The starting design was a nanobody of 118 residues, modelled against a largely helical face of a barstar (barnase inhibitor) domain-containing protein from Actinomycetes. Every structure and verdict here came from a model's prediction, and none from an experiment.

The target's sequence was: MPTPDALPRWLDLRDGPAPAGDRTVGGQACRTRAGLFAEFARALAFPAHFGANWDAFADCLRDAVQADPVLTVAHAEDLLVAEPHHLPVLLDIVSVLAQTTAPVTLILHAVPPSTQLVARLHAALPR

The nanobody began as: QVQLVESGGGMVQPGGSLRLSCAASGFTIRHAVMSWVRRAPGKGPEWVSTIGMFDGYTNYADSVKGRFTISRDNAKNTLYLQMNSLKPEDTALYYCAARDFITREIHWGQGTQVTVSS

Numbering runs sequentially along each chain, with no antibody scheme. In the binder's CDR2, Phe54 lay against target Trp54, Asp55, Ala58, Asp92 and Ile93. Binder residues 53 to 55 made backbone hydrogen bonds to target Asp55, while the binder's own Asp55 paired with target Arg33. From CDR1, His31 rested on target Val96. In CDR3, Phe101 sat among target Ala58, Asp59, Arg62, Val96 and Leu97, Ile102 met target Val96 and Thr100, and Arg104 formed a salt bridge with target Asp63.

The first binder variant, p.Phe54Trp, was predicted to be helpful and became the running best. The larger ring kept contact with target Asp55, Ala58 and Ile93, traded target Trp54 for Val89, and hydrogen-bonded to target Asp92. An indole offers both a broad surface and an NH donor, which plausibly suited a hydrophobic patch with an acidic rim.

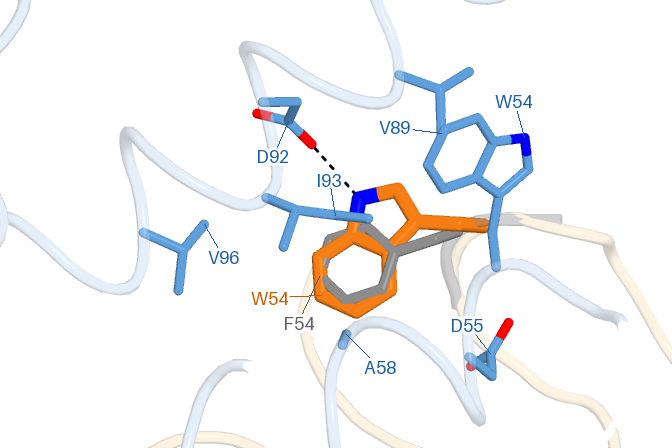
The p.Phe54Trp replacement near target Val89, Asp92 and Ile93, with the old side chain gray, the new one orange and target residues blue. Here and below, any dashes link polar atoms that lie close in one sampled model; the description keeps to bonds found in a majority of the models.

The pair p.Arg30His/p.Trp54Val was strongly disfavored by the calculation. Binder Arg30, in CDR1, had formed a salt bridge with target Asp92, the same acid the indole engaged. With both replaced, the nanobody could not be placed reliably, and the blame could not be divided.

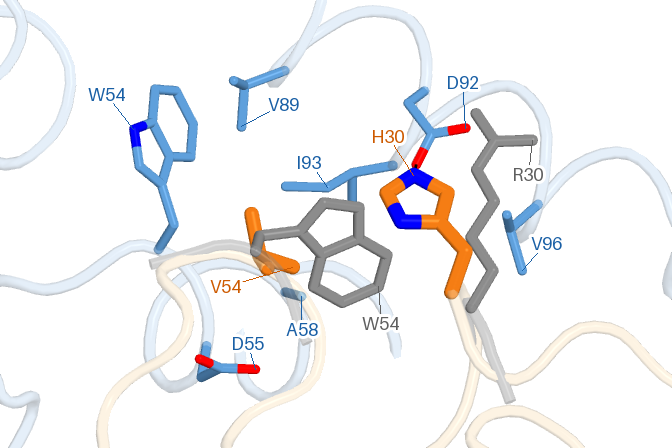
The p.Arg30His/p.Trp54Val replacements, with target Trp54, Asp92, Ile93 and Val96.

Next, p.Gly52Lys/p.Trp54Val was predicted to be very harmful. Binder Gly52, in CDR2, had only grazed target Asp55, and this variant had no dependable binding mode. Lysine may have crowded the loop, although losing the large ring could also have been responsible.

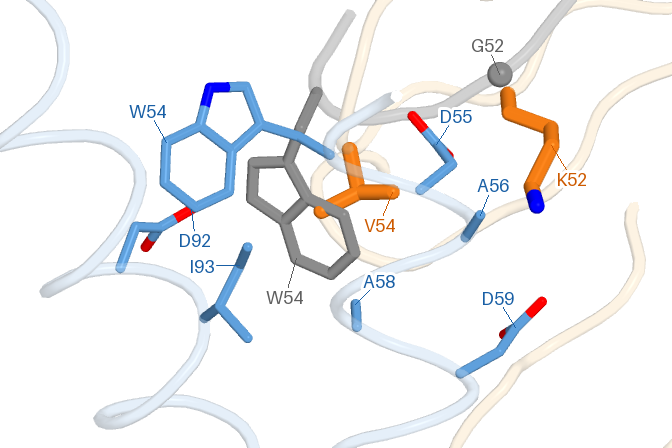
The p.Gly52Lys/p.Trp54Val variant laid onto the earlier pose, near target Trp54, Asp55, Ala58 and Asp59.

The calculation disfavored p.Trp54Ile. Isoleucine touched target Trp54, Asp55 and Ile93 and preserved the backbone hydrogen bond, but it gave up target Ala58, Val89 and the bond to Asp92. Hydrophobicity alone apparently could not stand in for the reach of a flat ring.

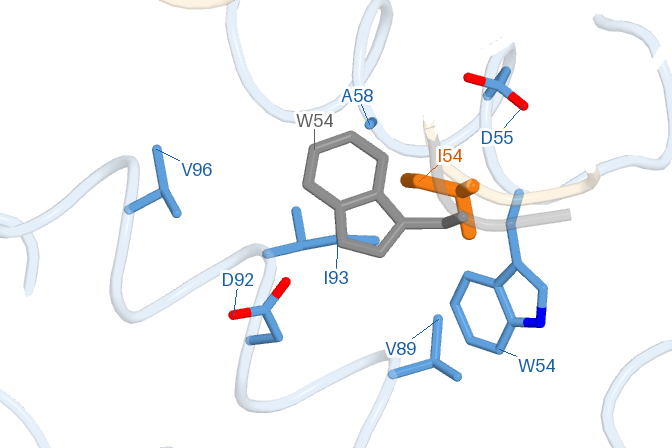
The p.Trp54Ile replacement among target Trp54, Ala58, Val89, Asp92 and Ile93.

For p.Gly52Lys/p.Tyr57Lys, the predicted harm was large. Both CDR2 positions had been near target Asp55, with the tyrosine lying against it, yet the lysines yielded no trustworthy complex. A nearby acid was evidently no guarantee that positive side chains would fit.

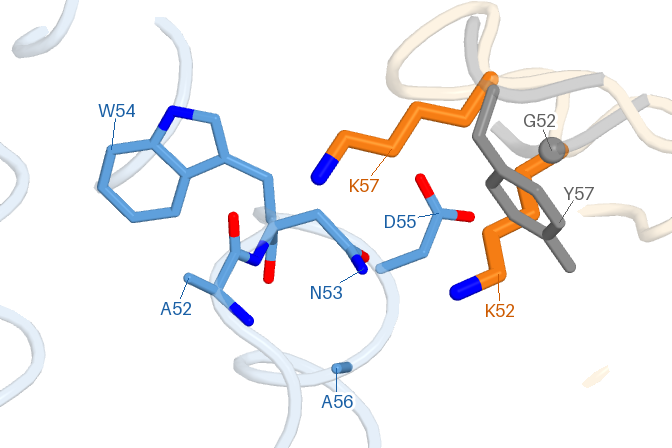
The p.Gly52Lys/p.Tyr57Lys variant superimposed on the earlier pose, beside target Asn53, Trp54 and Asp55.

The single replacement p.Tyr57His was predicted to be harmless, with no gain, and was not kept. Histidine leaned on target Asn53 where tyrosine had leaned on target Asp55, suggesting that the tyrosine's contact contributed little.

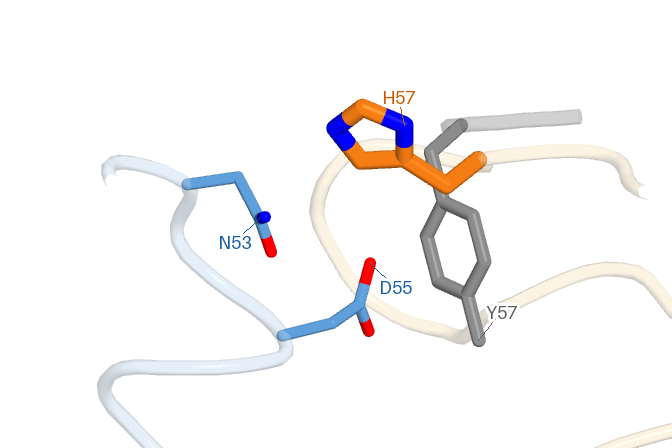
The p.Tyr57His replacement beside target Asn53 and Asp55.

Over in CDR3, p.Arg104Gln was disfavored. Arginine had paired with target Asp63 despite sitting close to the positive target Arg62, whereas glutamine merely brushed Arg62. The salt bridge seemed to be worth more than relief from that repulsion.

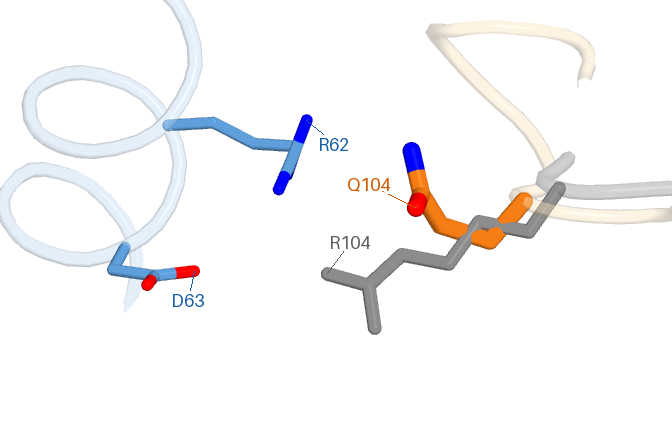
The p.Arg104Gln replacement with target Arg62 and Asp63.

In CDR1, p.His31Leu was favored by the calculation and joined Trp54 in the running best. Histidine had touched target Val96 and hydrogen-bonded to target Asp92, and leucine kept only the Val96 contact. A nonpolar side chain was probably a better partner for that valine. Elsewhere, binder Phe101 gained packing against target Asp59, and binder Arg104 against target Arg62, which may also have contributed.

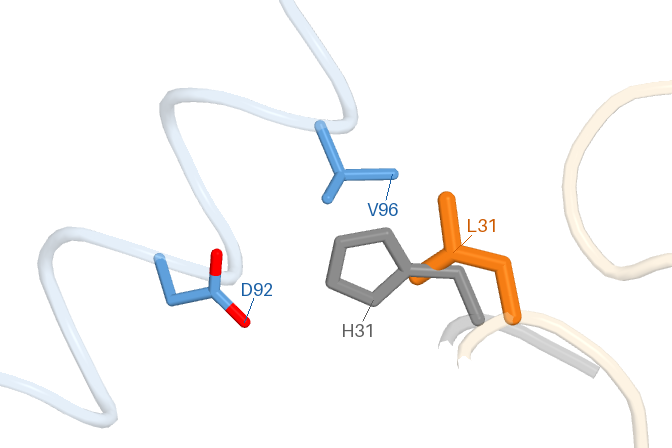
The p.His31Leu replacement with target Asp92 and Val96.

On that background, p.Met53Ala was predicted to be neutral and was not adopted. Alanine lost methionine's packing against target Asp55 but retained the backbone hydrogen bond. Binder Trp54 and Phe101 lost packing against target Asp55 and Asp59, respectively. Perhaps in compensation, binder Val33 met target Asp55 and binder Arg99 paired with target Asp59.

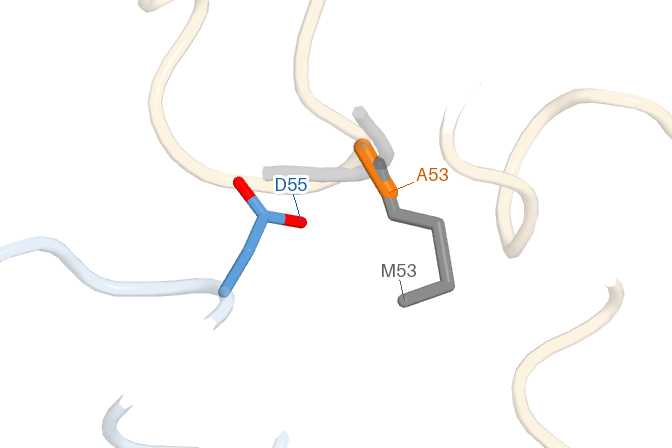
The p.Met53Ala replacement beside target Asp55.

The calculation was indifferent to p.Leu31Ile, so leucine stayed. Both isomers rested on target Val96, consistent with a contact that depended more on nonpolar character than on exact branching.

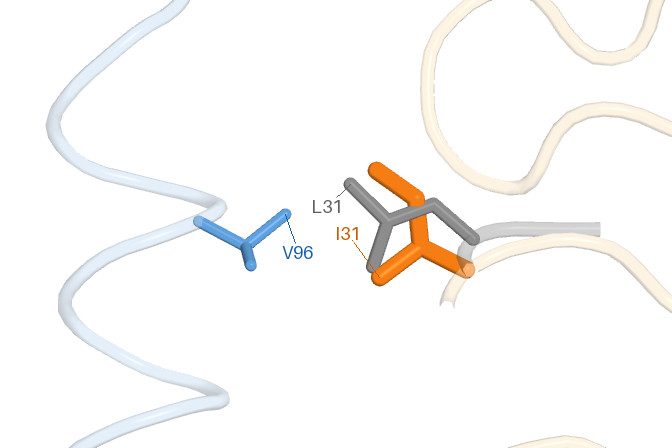
The p.Leu31Ile replacement beside target Val96.

Then came p.Arg30Gly/p.Arg104Glu, which was predicted to be very harmful. Glycine gave up the salt bridge to target Asp92 and made no lasting contact. Glutamate did pair with target Arg62, but it now faced a like charge in target Asp63. The new pairing apparently failed to repay these losses, though neither replacement's share was isolated.

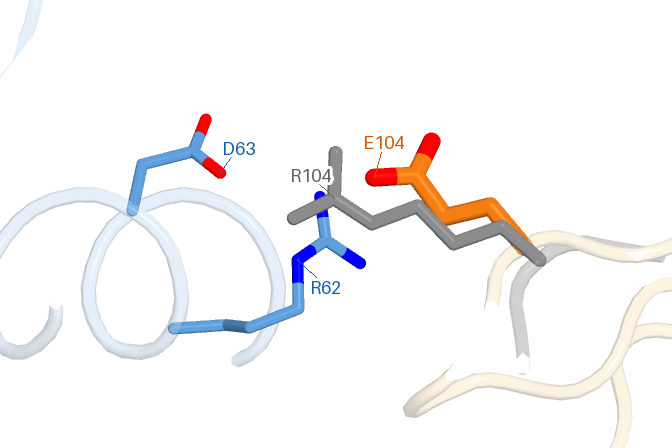
The p.Arg104Glu replacement with target Arg62 and Asp63.

The combination p.Met53Ala/p.Trp54Phe was predicted to be harmless but no better, leaving the running best unchanged. Alanine again kept its backbone bond. Phenylalanine lost target Val89 and the hydrogen bond to target Asp92, while still covering target Asp55, Ala58, Asp92 and Ile93. Tryptophan's earlier advantage therefore seemed to depend on its surroundings, and its side-chain hydrogen bond looked dispensable.

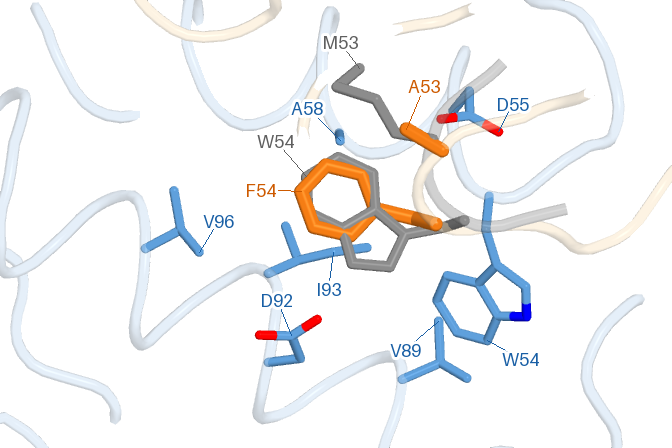
The p.Met53Ala/p.Trp54Phe replacements among target Asp55, Ala58, Val89, Asp92 and Ile93.

A charge reversal in CDR2, p.Asp55Arg, was disfavored. The binder's aspartate had formed a salt bridge with target Arg33, lain against target Asn53 and Trp54, and hydrogen-bonded to the latter's backbone. Arginine managed only a glancing touch on target Asp55. The cost probably reflected the loss of a network suited to a short acid.

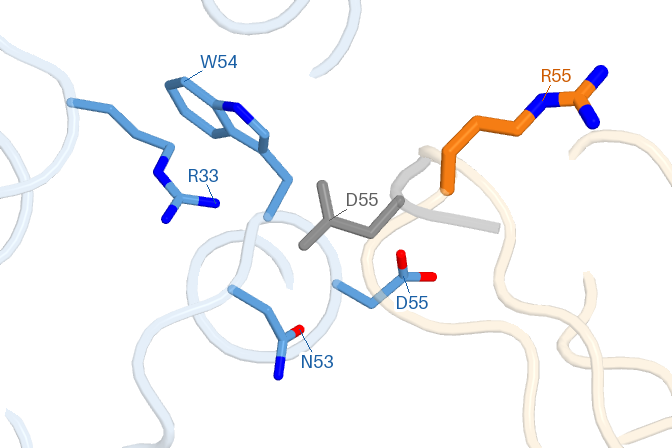
The p.Asp55Arg replacement with target Arg33, Asn53, Trp54 and Asp55.

With p.Gly52Arg/p.Phe101Asp, the calculation predicted severe harm, and no convincing placement emerged. Binder Phe101 had spanned target Ala58, Asp59, Arg62, Val96 and Leu97, and aspartate would bring a charge where that ring had fitted. Arginine at binder position 52 might also have lacked room, so either could have been the cause.

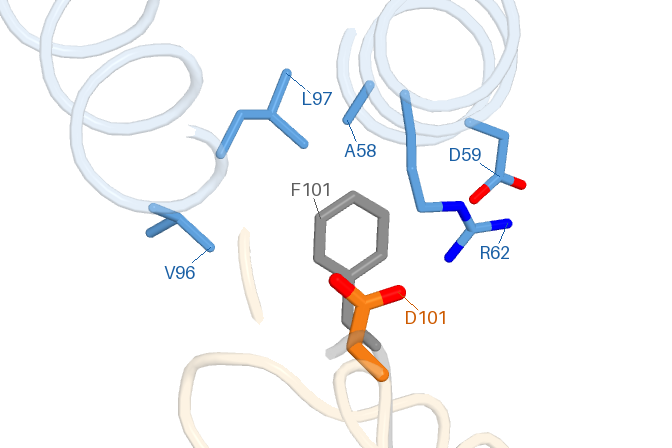
The p.Phe101Asp replacement, with the variant laid onto the earlier pose, among target Ala58, Asp59, Arg62, Val96 and Leu97.

Within CDR2, p.Met53Ala/p.Tyr57Ser was predicted to be helpful, and both replacements entered the running best. Alanine held the backbone bond to target Asp55. Serine skimmed that residue, whereas tyrosine had by then had no stable contact. Binder Val33 gained contact with target Asp55, and binder Trp54 settled against target Trp54 and Asp92, giving up target Val89 and its hydrogen bonds to target Asp55 and Asp92. Since alanine alone had been neutral, serine or the combination presumably mattered, but the contacts did not clearly explain the gain.

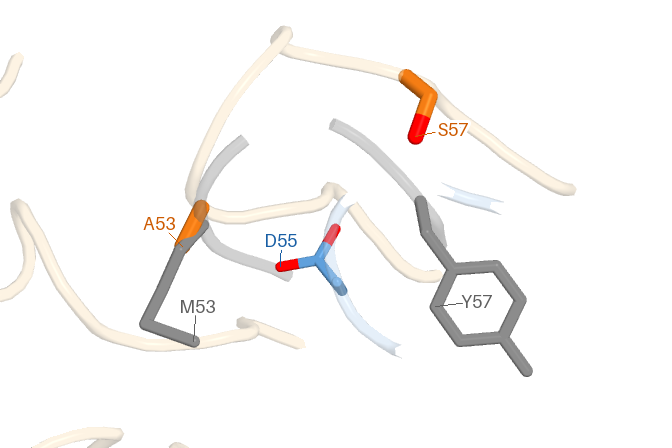
The p.Met53Ala/p.Tyr57Ser replacements beside target Asp55.

From there, p.Arg30Leu/p.Gly52Ala was disfavored by the calculation. Leucine found no steady partner in place of target Asp92, while alanine, like glycine, hardly reached target Asp55. The lost salt bridge was the visible explanation, although a cost from replacing glycine could not be excluded.

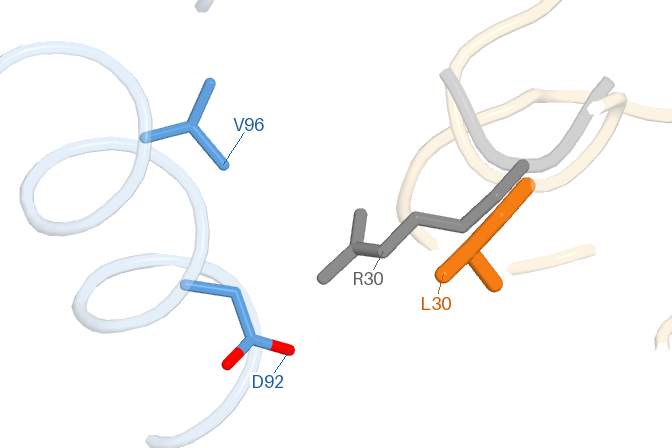
The p.Arg30Leu replacement with target Asp92 and Val96.

The variant p.Trp54His was predicted to be very harmful. Histidine retained target Asp55, Ala58 and Ile93 and regained the backbone bond to Asp55, but it lost target Trp54, Asp92 and Val96. The smaller, more polar ring likely covered too little of this patch.

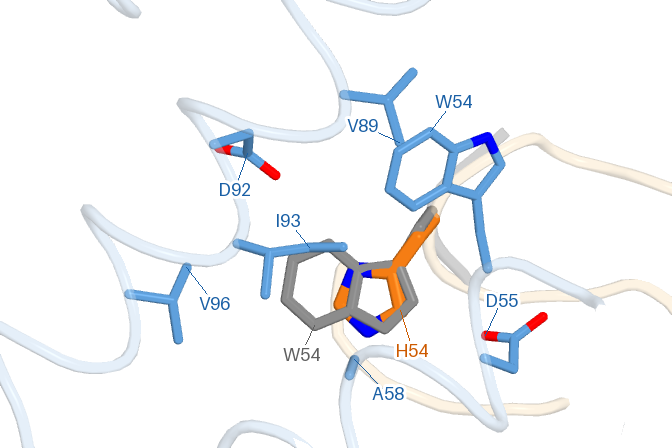
The p.Trp54His replacement among target Trp54, Asp55, Ala58, Asp92, Ile93 and Val96.

The pair p.Leu31Asp/p.Asp55Thr was heavily disfavored, leaving the binder's position uncertain. Binder Leu31 had rested on target Val96, an unpromising neighbor for an acid. Binder Asp55 had by this stage lain against target Trp54 and Val89, near the like charge of target Asp55. Disturbing either site could have contributed.

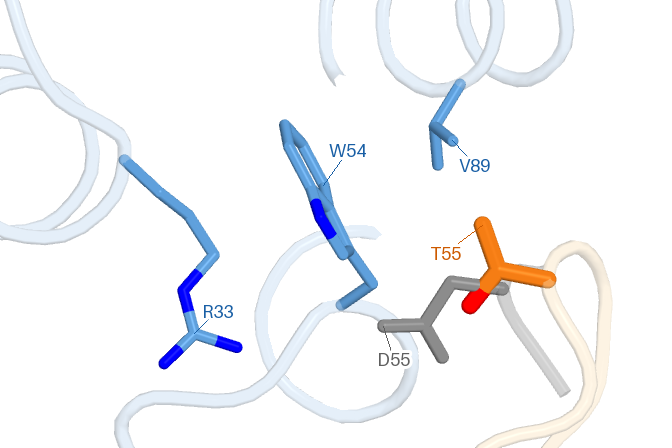
The p.Asp55Thr replacement, with the variant set onto the earlier pose, near target Arg33, Trp54 and Val89.

The best design overall carried p.His31Leu/p.Met53Ala/p.Phe54Trp/p.Tyr57Ser. It was strongly favored over the start, and its interface was predicted with confidence.

Its sequence was: QVQLVESGGGMVQPGGSLRLSCAASGFTIRLAVMSWVRRAPGKGPEWVSTIGAWDGSTNYADSVKGRFTISRDNAKNTLYLQMNSLKPEDTALYYCAARDFITREIHWGQGTQVTVSS

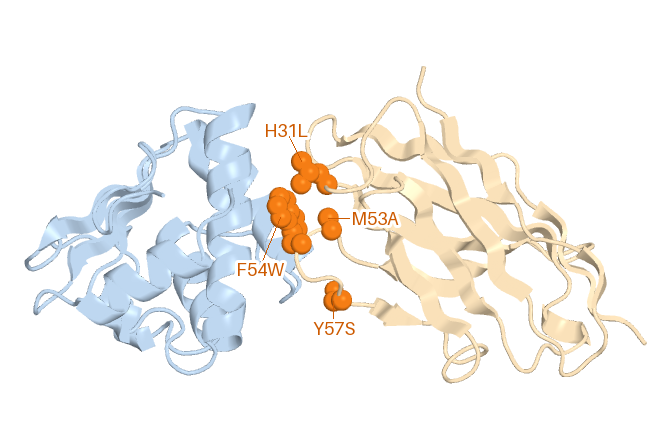
The whole final complex, with the target pale blue, the binder pale orange and side chains that differ from the start as orange spheres.

What the predictions favored against this target was, above all, a large aromatic at binder position 54, covering the patch around target Ala58 and Ile93. Tryptophan served, as did phenylalanine alongside Leu31 and Ala53, whereas isoleucine and histidine fell short. They also favored leucine or isoleucine at binder position 31, against target Val96. Binder Phe101 supplied another broad contact, though it was never replaced alone. Binder position 53 kept its backbone bond without a long side chain, and small residues at 53 and 57 were favored together.

Around that core, the predictions preferred binder Arg104 facing target Asp63, aspartate over arginine at binder position 55 and, on the evidence of paired replacements only, binder Arg30 facing target Asp92. Glycine was the safest choice at binder position 52, since every variant that changed it was disfavored, although each carried another replacement too. The changes to avoid, by these predictions, were abandoning the large ring at 54, breaking the salt bridges of Arg30 and Arg104, and putting charge into the nonpolar contacts at binder positions 31 and 101.